The target is a minor tail protein, or possibly one domain of it: MFHPKREVYYTIDAFDLNELVEGEFGFAWDFVAAEECSNDSAHVIHPDSSGLSEDDEIQYVPARTIIGELVKREILPSGKYLVEVCW

The starting binder was a nanobody (VHH) of 121 residues: QVQLQESGGGLVQAGGSLRLSCAASGRPFNAFKMGWFRQAPGKEREFVAAISYSGRRTNYADSVKGRFTISRDNAKNTVYLQMNSLKPEDTAVYYCAAAAIIRGEGGADYWGQGTQVTVSS

Modelled complex:
Amino acid sequence: MFHPKREVYYTIDAFDLNELVEGEFGFAWDFVAAEECSNDSAHVIHPDSSGLSEDDEIQYVPARTIIGELVKREILPSGKYLVEVCW
Amino acid sequence: QVQLQESGGGLVQAGGSLRLSCAASGRPFNAFKMGWFRQAPGKEREFVAAISYSGRRTNYADSVKGRFTISRDNAKNTVYLQMNSLKPEDTAVYYCAAAAIIRGEGGADYWGQGTQVTVSS
């Protein structure tokens, strides 16, 4: 039986996340548009394991699925994410 | 833990060129912004150039714009600084730096040991 460590938060700026997605997937994805959020906000994202399909319109994929795929690919560590939107 | 190793420094005549390399090794989470800084004797360390994770965004100090080019090859975990039209004022120890794009238990900044660049008149 596992006794997992306390789940940790990682913080990432939305702009850096957009850059990471573009670098790994080769197309634009915008956190603000995908999450329909406002400026100067912060969002707790619980990555899921849904994965990307080849037919997904990536620009509409929710942040939890995007970060989940980055975790699956070992680009990001497993955990909860606080995504900060700052101008 | 990430380790950064610079190479490519040396002695060059003014007007010449050098290419610096910085190889990253260590932990598997390699989502870093990368950059170069330099420090001349008796001066503060100053920013030279930075490159985003994707490699598509770059930023340069005004003193090097048009002469230096930063690039990266993520397949090789390496960042480069191509230095052209070198001037004696470019003489310094050049440091590679990596800044994690995440903060928290996996996020830290890393520095290399530096490589000497000397530009003679």
């Amino acid at each position: 039986m596992f006794h997992p460590k306390r789940e940790v938060y990682y913080t990432i700026d939305a702009f850096d996340l957009n850059e990471l997605v573009e670098g790994e997937f080769g197309f634009a994805w915008d956190f603000v548009a995908a999450e329909e959020c406002s400026n100067d906000s912060a969002h707790v994202i619980h990555p899921d394991s849904s994965g990307l399909s080849e037919d997904d319109e990536i620009q509409y994929v929710p942040a939890r699925t995007i970060i989940g795929e980055l975790v699956k690919r070992e680009i990001l560590p497993s955990g909860k994410y606080l995504v900060e939107v700052c101008w | 833990q990430v380790q950064l190793q610079e190479s490519g420094g040396g002695l060059v005549q003014a007007g010449g060129s050098l290419r610096l390399s910085c190889a990253a090794s260590g932990r598997p989470f390699n989502a870093f912004k990368m950059g170069w800084f330099r420090q001349a004797p008796g001066k503060e360390r100053e920013f030279v150039a930075a490159i985003s994770y994707s490699g598509r965004r770059t930023n340069y100090a005004d003193s090097v714009k048009g002469r230096f080019t930063i690039s990266r090859d993520n397949a090789k975990n390496t960042v480069y600084l191509q230095m052209n039209s070198l001037k004696p004022e470019d003489t310094a120890v050049y440091y590679c730096a990596a800044a994690a794009i995440i903060r928290g238990e996996g996020g830290a900044d890393y520095w290399g040991q530096g490589t000497q660049v000397t530009v003679s008149s």

Residues are numbered sequentially along each chain, without an antibody numbering scheme. All structures and outcomes here were computed from models of the interface, not measured.

The site on the target combined a helical face (Phe15, Asp16, Glu19, Leu20, Glu22), strand residues (Tyr9 to Ile12, Tyr81, Glu84) and a loop (Ile75 to Pro77). The starting binder met the helix largely through CDR2 and the strands through CDR3, while CDR1 reached both helix and loop. Each variant was built on the running best and compared with it.

## Variant 1: positions 29 and 57

Isoleucine in place of Phe29, with glycine in place of Arg57, made a poorer predicted binder. The binder's Phe29 had rested against the target's Leu76 and Pro77, and Arg57 against Phe15. The variant could not be placed reliably on the target, so neither substitution could be assessed separately.

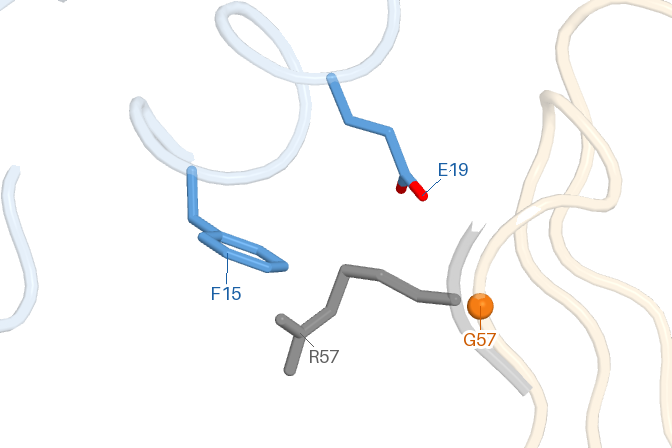
Glycine in place of Arg57, near the target's Phe15 and Glu19, with the old side chain gray, the new one orange and target residues blue. Each close-up shows one of several predicted models, with close polar atoms joined by dashes; a bond that most other predictions lack is treated as absent in the text.

## Variant 2: positions 31 and 53

With leucine in place of Ala31 and phenylalanine in place of Tyr53, predicted binding was stronger. In CDR2, Tyr53 had lain against the target's Leu20 and hydrogen-bonded to Glu24. Phe53 gave up that bond but spread its contact across Asp16, Glu19 and Leu20. In CDR1, Ala31 had packed against Leu20, whereas Leu31 only grazed Leu20 and Ile75.

Elsewhere, the binder's Arg57 gained a salt bridge to Glu19, and CDR3 traded some packing on Thr11, Ile12 and Leu20 for contact with Leu76. A better seating on the helix may explain the gain, though neither change can take sole credit. Both were carried forward.

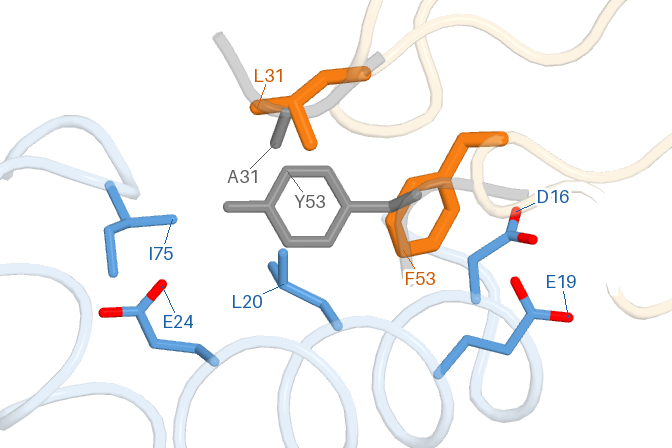
Phenylalanine in place of Tyr53 and leucine in place of Ala31, with the target's Asp16, Glu19, Leu20, Glu24 and Ile75.

## Variant 3: position 54

Histidine in place of Ser54 ranked worse. The serine had hydrogen-bonded to the target's Glu19; histidine merely leaned on it, and the binder's Arg57 lost its salt bridge to the same glutamate. The larger ring probably disturbed the polar groups gathered around that carboxylate.

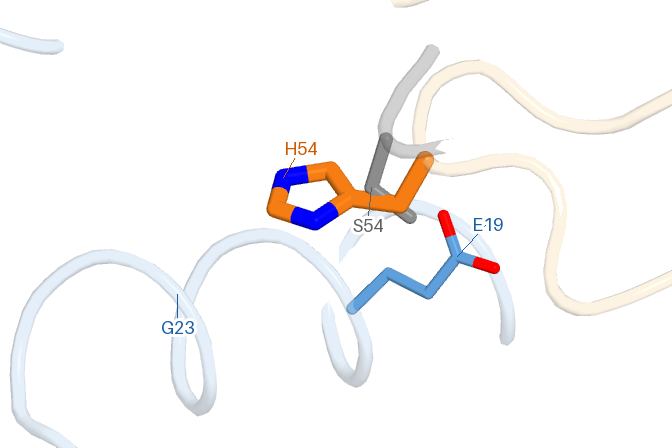
Histidine in place of Ser54, beside the target's Glu19 and Gly23.

## Variant 4: position 52

Predicted affinity was far lower with tyrosine in place of Ser52. This serine had also hydrogen-bonded to the target's Glu19, and the variant had no dependable binding geometry. Tyrosine keeps a hydroxyl but holds it much farther from the backbone, on a ring for which there was probably no room.

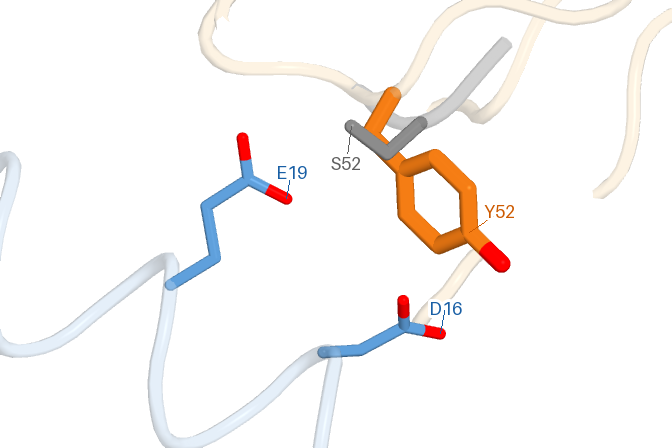
Tyrosine in place of Ser52, near the target's Asp16 and Glu19.

## Variant 5: positions 52, 53 and 103

Arginine in place of Ser52, histidine in place of Phe53 and serine in place of Arg103 together ranked far worse. The original residues had supplied a hydrogen bond to the target's Glu19, packing along the helix and a backbone bond to Thr11. No convincing complex emerged. Arginine's charge might suit an acidic helix, but its bulk at position 52 was one plausible culprit.

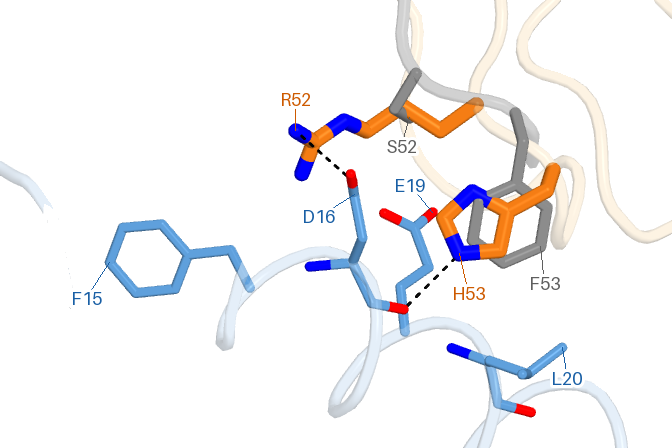
Histidine in place of Phe53 and arginine in place of Ser52, with the target's Phe15, Asp16, Glu19 and Leu20.

## Variant 6: positions 56, 57 and 103

Lysine in place of both Arg56 and Arg57, with leucine in place of Arg103, gave much weaker predicted binding. Arg56 had bonded to the backbone of the target's Glu19 and paired with Glu22; Lys56 only brushed Glu19. Lys57 still lay on Phe15 but lacked the arginine's salt bridges to Asp16 and Glu19. Leu103 kept the backbone bond to Thr11, while the binder's Phe53 lost contact with Asp16.

Conserving charge had not conserved the contacts, perhaps because lysine's amine cannot span acceptors as arginine's broad guanidinium can. The share of each change remained unresolved.

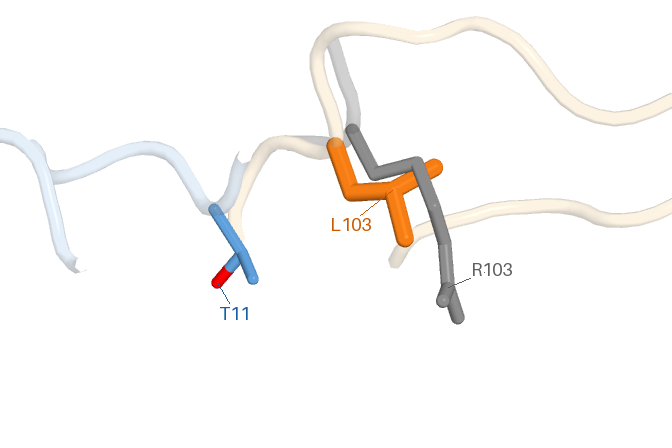
Leucine in place of Arg103, beside the target's Thr11.

## Variant 7: positions 53, 57 and 103

The variant with glutamate in place of Phe53 and lysine in place of both Arg57 and Arg103 was a poorer predicted binder. Where the ring had packed, Glu53 put negative charge close to the target's Asp16 and Glu19. Lys57 lost the Phe15 contact and both salt bridges, while Lys103 kept the backbone bond to Thr11. Repulsion and lost pairing probably outweighed new contacts elsewhere, including a hydrogen bond from the binder's Asn30 to the target's Glu24.

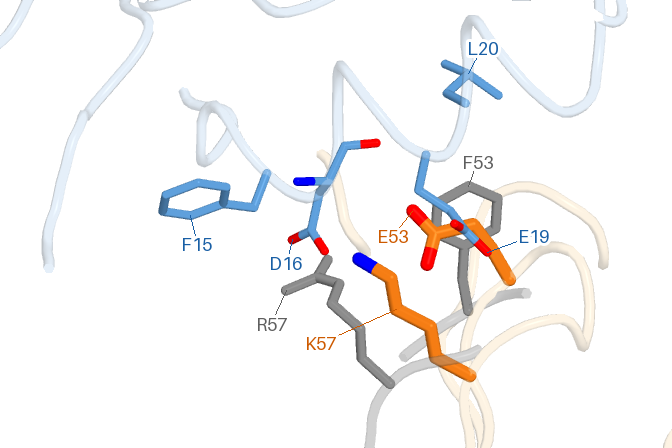
Glutamate in place of Phe53 and lysine in place of Arg57, with the target's Phe15, Asp16, Glu19 and Leu20.

## Variant 8: positions 101 and 103

Histidine in place of Ile101, with lysine in place of Arg103, lowered predicted affinity sharply. In CDR3, Ile101 had nestled against the target's Ile12 and Asp16, and Arg103 had bonded to the Thr11 backbone. The variant's placement was uncertain. Since Lys103 had kept that bond in variant 7, the more polar ring at 101 was the likelier cause, though it was not tested alone.

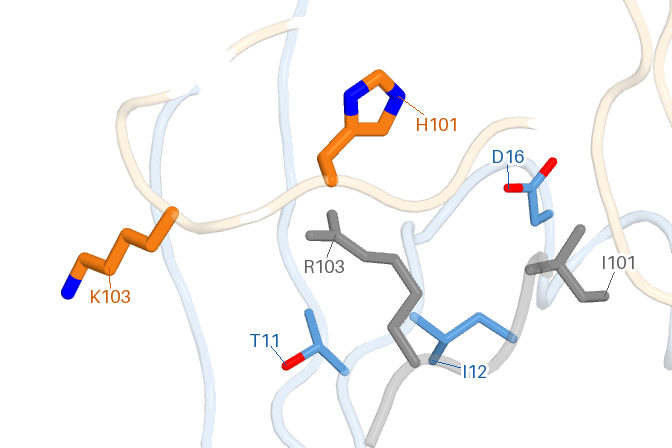
Histidine in place of Ile101 and lysine in place of Arg103, laid onto the earlier design's pose beside the target's Thr11, Ile12 and Asp16.

## Variant 9: positions 33 and 57

Asparagine in place of Lys33 and isoleucine in place of Arg57 left predicted binding about the same. In CDR1, a salt bridge to the target's Asp16 became a hydrogen bond. Ile57 preserved the packing on Phe15 but could not pair with Asp16 or Glu19. Either both changes were tolerated or their effects offset each other. Neither was adopted here.

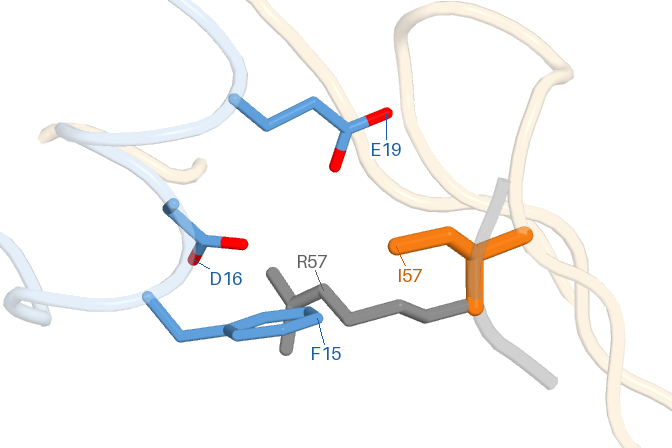
Isoleucine in place of Arg57, with the target's Phe15, Asp16 and Glu19.

## Variant 10: position 103

On its own, leucine in place of Arg103 ranked worse. The backbone hydrogen bond to the target's Thr11 survived, so the direct contacts did not explain the decline. Arginine had paired with the target's Glu84 in the starting design, and its charge may still have mattered.

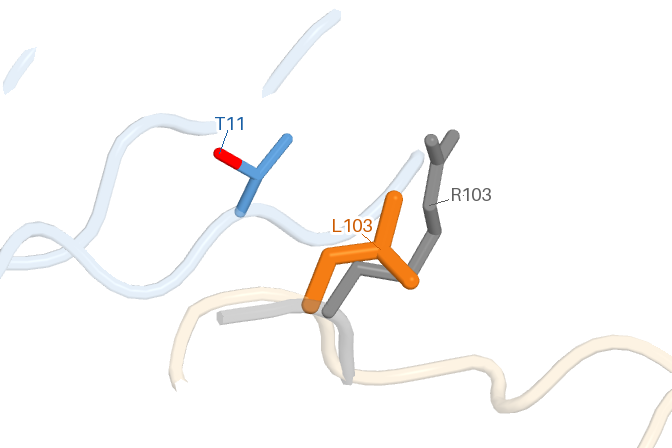
Leucine in place of Arg103, next to the target's Thr11.

## Variant 11: position 53

Serine in place of Phe53 weakened predicted binding. The ring had covered the target's Asp16, Glu19 and Leu20, whereas serine scarcely reached the last two. The binder's Asn30, Leu31 and Ser52 picked up contacts, but these apparently could not replace a broad nonpolar face against the helix.

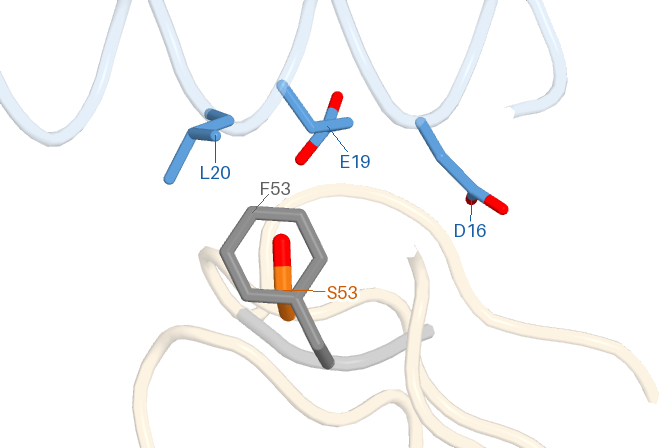
Serine in place of Phe53, with the target's Asp16, Glu19 and Leu20.

## Variant 12: positions 31, 57 and 101

Proline in place of Leu31, serine in place of Arg57 and aspartate in place of Ile101 produced a far poorer predicted binder. No trustworthy pose was found. Leu31 had made only glancing contact, but Arg57 had engaged the target's Phe15, Asp16 and Glu19, and Ile101 had packed on Ile12 and Asp16. An aspartate there would bring like charges together, and proline could distort CDR1; any of the changes might have contributed.

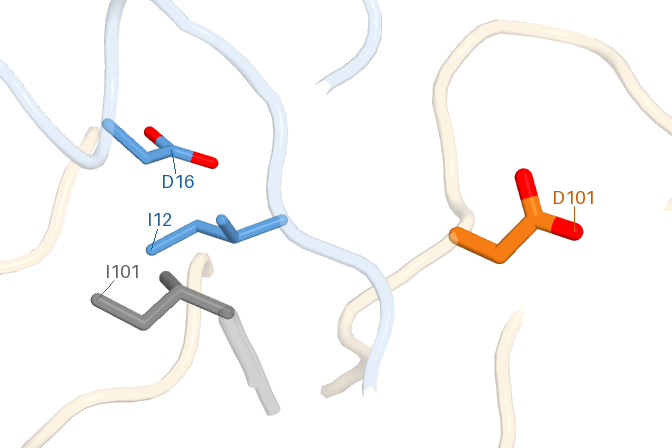
Aspartate in place of Ile101, laid onto the earlier design's pose near the target's Ile12 and Asp16.

## Variant 13: positions 54 and 56

With glycine in place of Ser54 and histidine in place of Arg56, the design ranked far worse. Both original residues had hydrogen-bonded to the target's Glu19, and Arg56 had also paired with Glu22. The model could not settle on a complex. Glycine has no hydroxyl and histidine is short and mostly neutral, so together they probably loosened CDR2's hold on the helix.

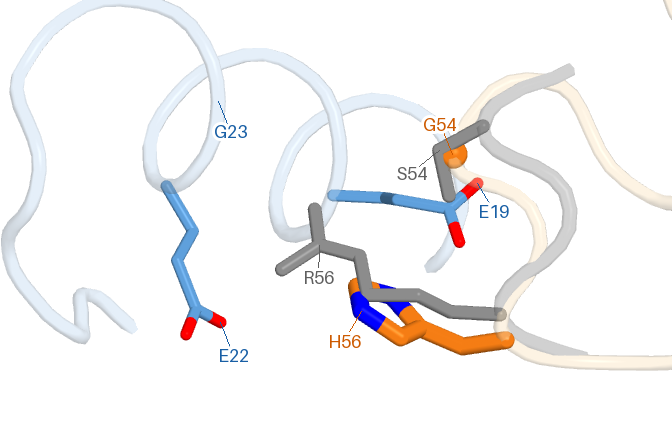
Histidine in place of Arg56 and glycine in place of Ser54, with the target's Glu19, Glu22 and Gly23.

## Variant 14: positions 28, 56 and 104

Predicted affinity was higher with serine in place of Pro28, lysine in place of Arg56 and asparagine in place of Gly104. Position 28 had no lasting target contact before or after. Lys56 kept the packing on the target's Glu19, without arginine's bond to its backbone or, in this model, the salt bridge to Glu22. Gly104 had only skimmed Tyr9 and Tyr10, whereas Asn104 packed against Tyr10.

That added surface was a plausible source of the gain, but it was not isolated. Lysine at 56, also present in variant 6, was evidently tolerable in this company. All three changes entered the running best.

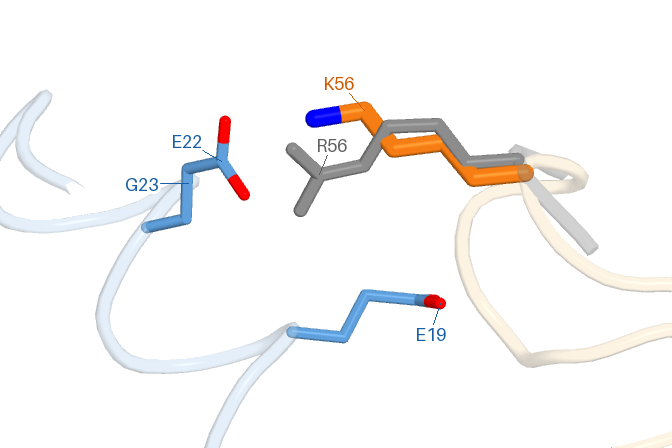
Lysine in place of Arg56, with the target's Glu19, Glu22 and Gly23.

## Variant 15: position 103

Asparagine in place of Arg103 gave weaker predicted binding. Like leucine, it retained the backbone bond to the target's Thr11, which left the loss unexplained by that contact. The decline with both a polar and a nonpolar neutral residue suggested that arginine's reach or charge was useful near the target's Glu84.

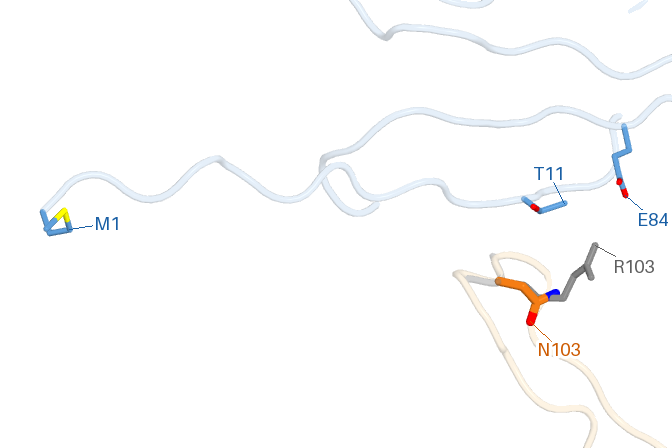
Asparagine in place of Arg103, with the target's Met1, Thr11 and Glu84.

## Variant 16: position 33

Asparagine in place of Lys33, this time alone, made a better predicted binder. The salt bridge to the target's Asp16 again became a hydrogen bond. A compact amide may fit here at a lower desolvation cost than a charged amine. The result hinted that losing Arg57 had masked a benefit in variant 9, although the backgrounds differed. The change was kept.

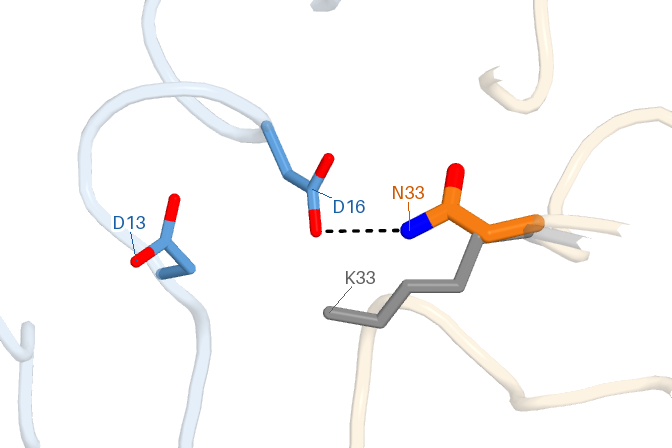
Asparagine in place of Lys33, near the target's Asp13 and Asp16.

## Variant 17: positions 52 and 55

Aspartate in place of both Ser52 and Gly55 ranked far worse. Ser52 had hydrogen-bonded to the target's Glu19 and Gly55 had lightly touched it; neither aspartate held a consistent contact. The binder's Ser54 lost its backbone bond to Glu19 and Arg57 its salt bridge, although Lys56 exchanged packing on that glutamate for a salt bridge. Added negative charge probably disrupted the arrangement around it.

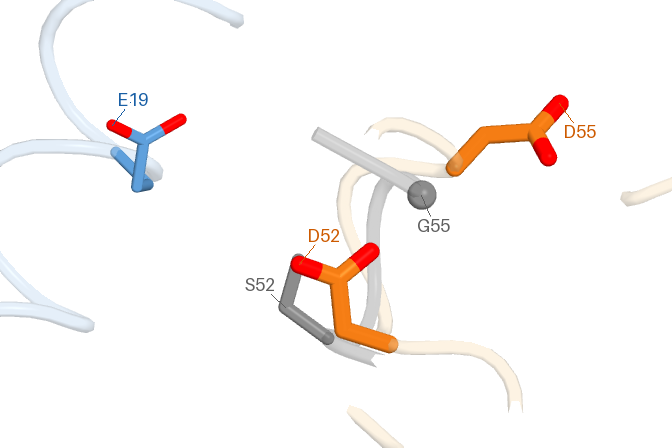
Aspartate in place of both Ser52 and Gly55, near the target's Glu19.

## What the target wants

The best design overall was variant 16: QVQLQESGGGLVQAGGSLRLSCAASGRSFNLFNMGWFRQAPGKEREFVAAISFSGKRTNYADSVKGRFTISRDNAKNTVYLQMNSLKPEDTAVYYCAAAAIIRNEGGADYWGQGTQVTVSS

It carried Ser28, Leu31, Asn33, Phe53, Lys56 and Asn104, and ranked far better than the start. Its interface was predicted with moderate confidence.

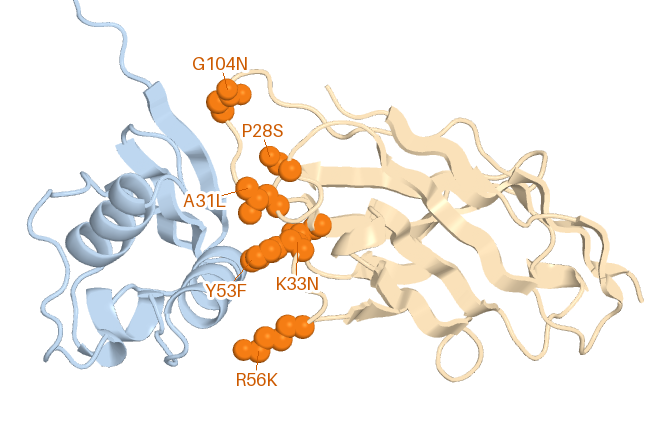
The final complex, with the target pale blue, the binder pale orange and side chains that differ from the start shown as orange spheres.

The predictions favored a binder that surrounded the target's Glu19 with small hydrogen-bond donors, serines at 52 and 54, backed by positive residues. In the final model, the binder's Arg57 lay on Phe15 and paired with Asp16 and Glu19, while Lys56 did reach Glu22. The helix also suited a nonpolar ring at binder position 53, over Asp16, Glu19 and Leu20, and a neutral amide at 33, facing Asp16.

In CDR3, the favored design kept Ile101 against the target's Asp16 and Ile102 against Tyr10, Leu76 and Pro77, with Asn104 also on Tyr10. Position 103 preferred arginine, which combined the backbone bond to Thr11 with a salt bridge to Glu84.

The predictions argued against bulk at binder positions 52 and 54, a small side chain at 53 and neutral residues at 103. On the less direct evidence of combined changes, they also disfavored polar replacements for Ile101 and acidic side chains facing the already acidic helix.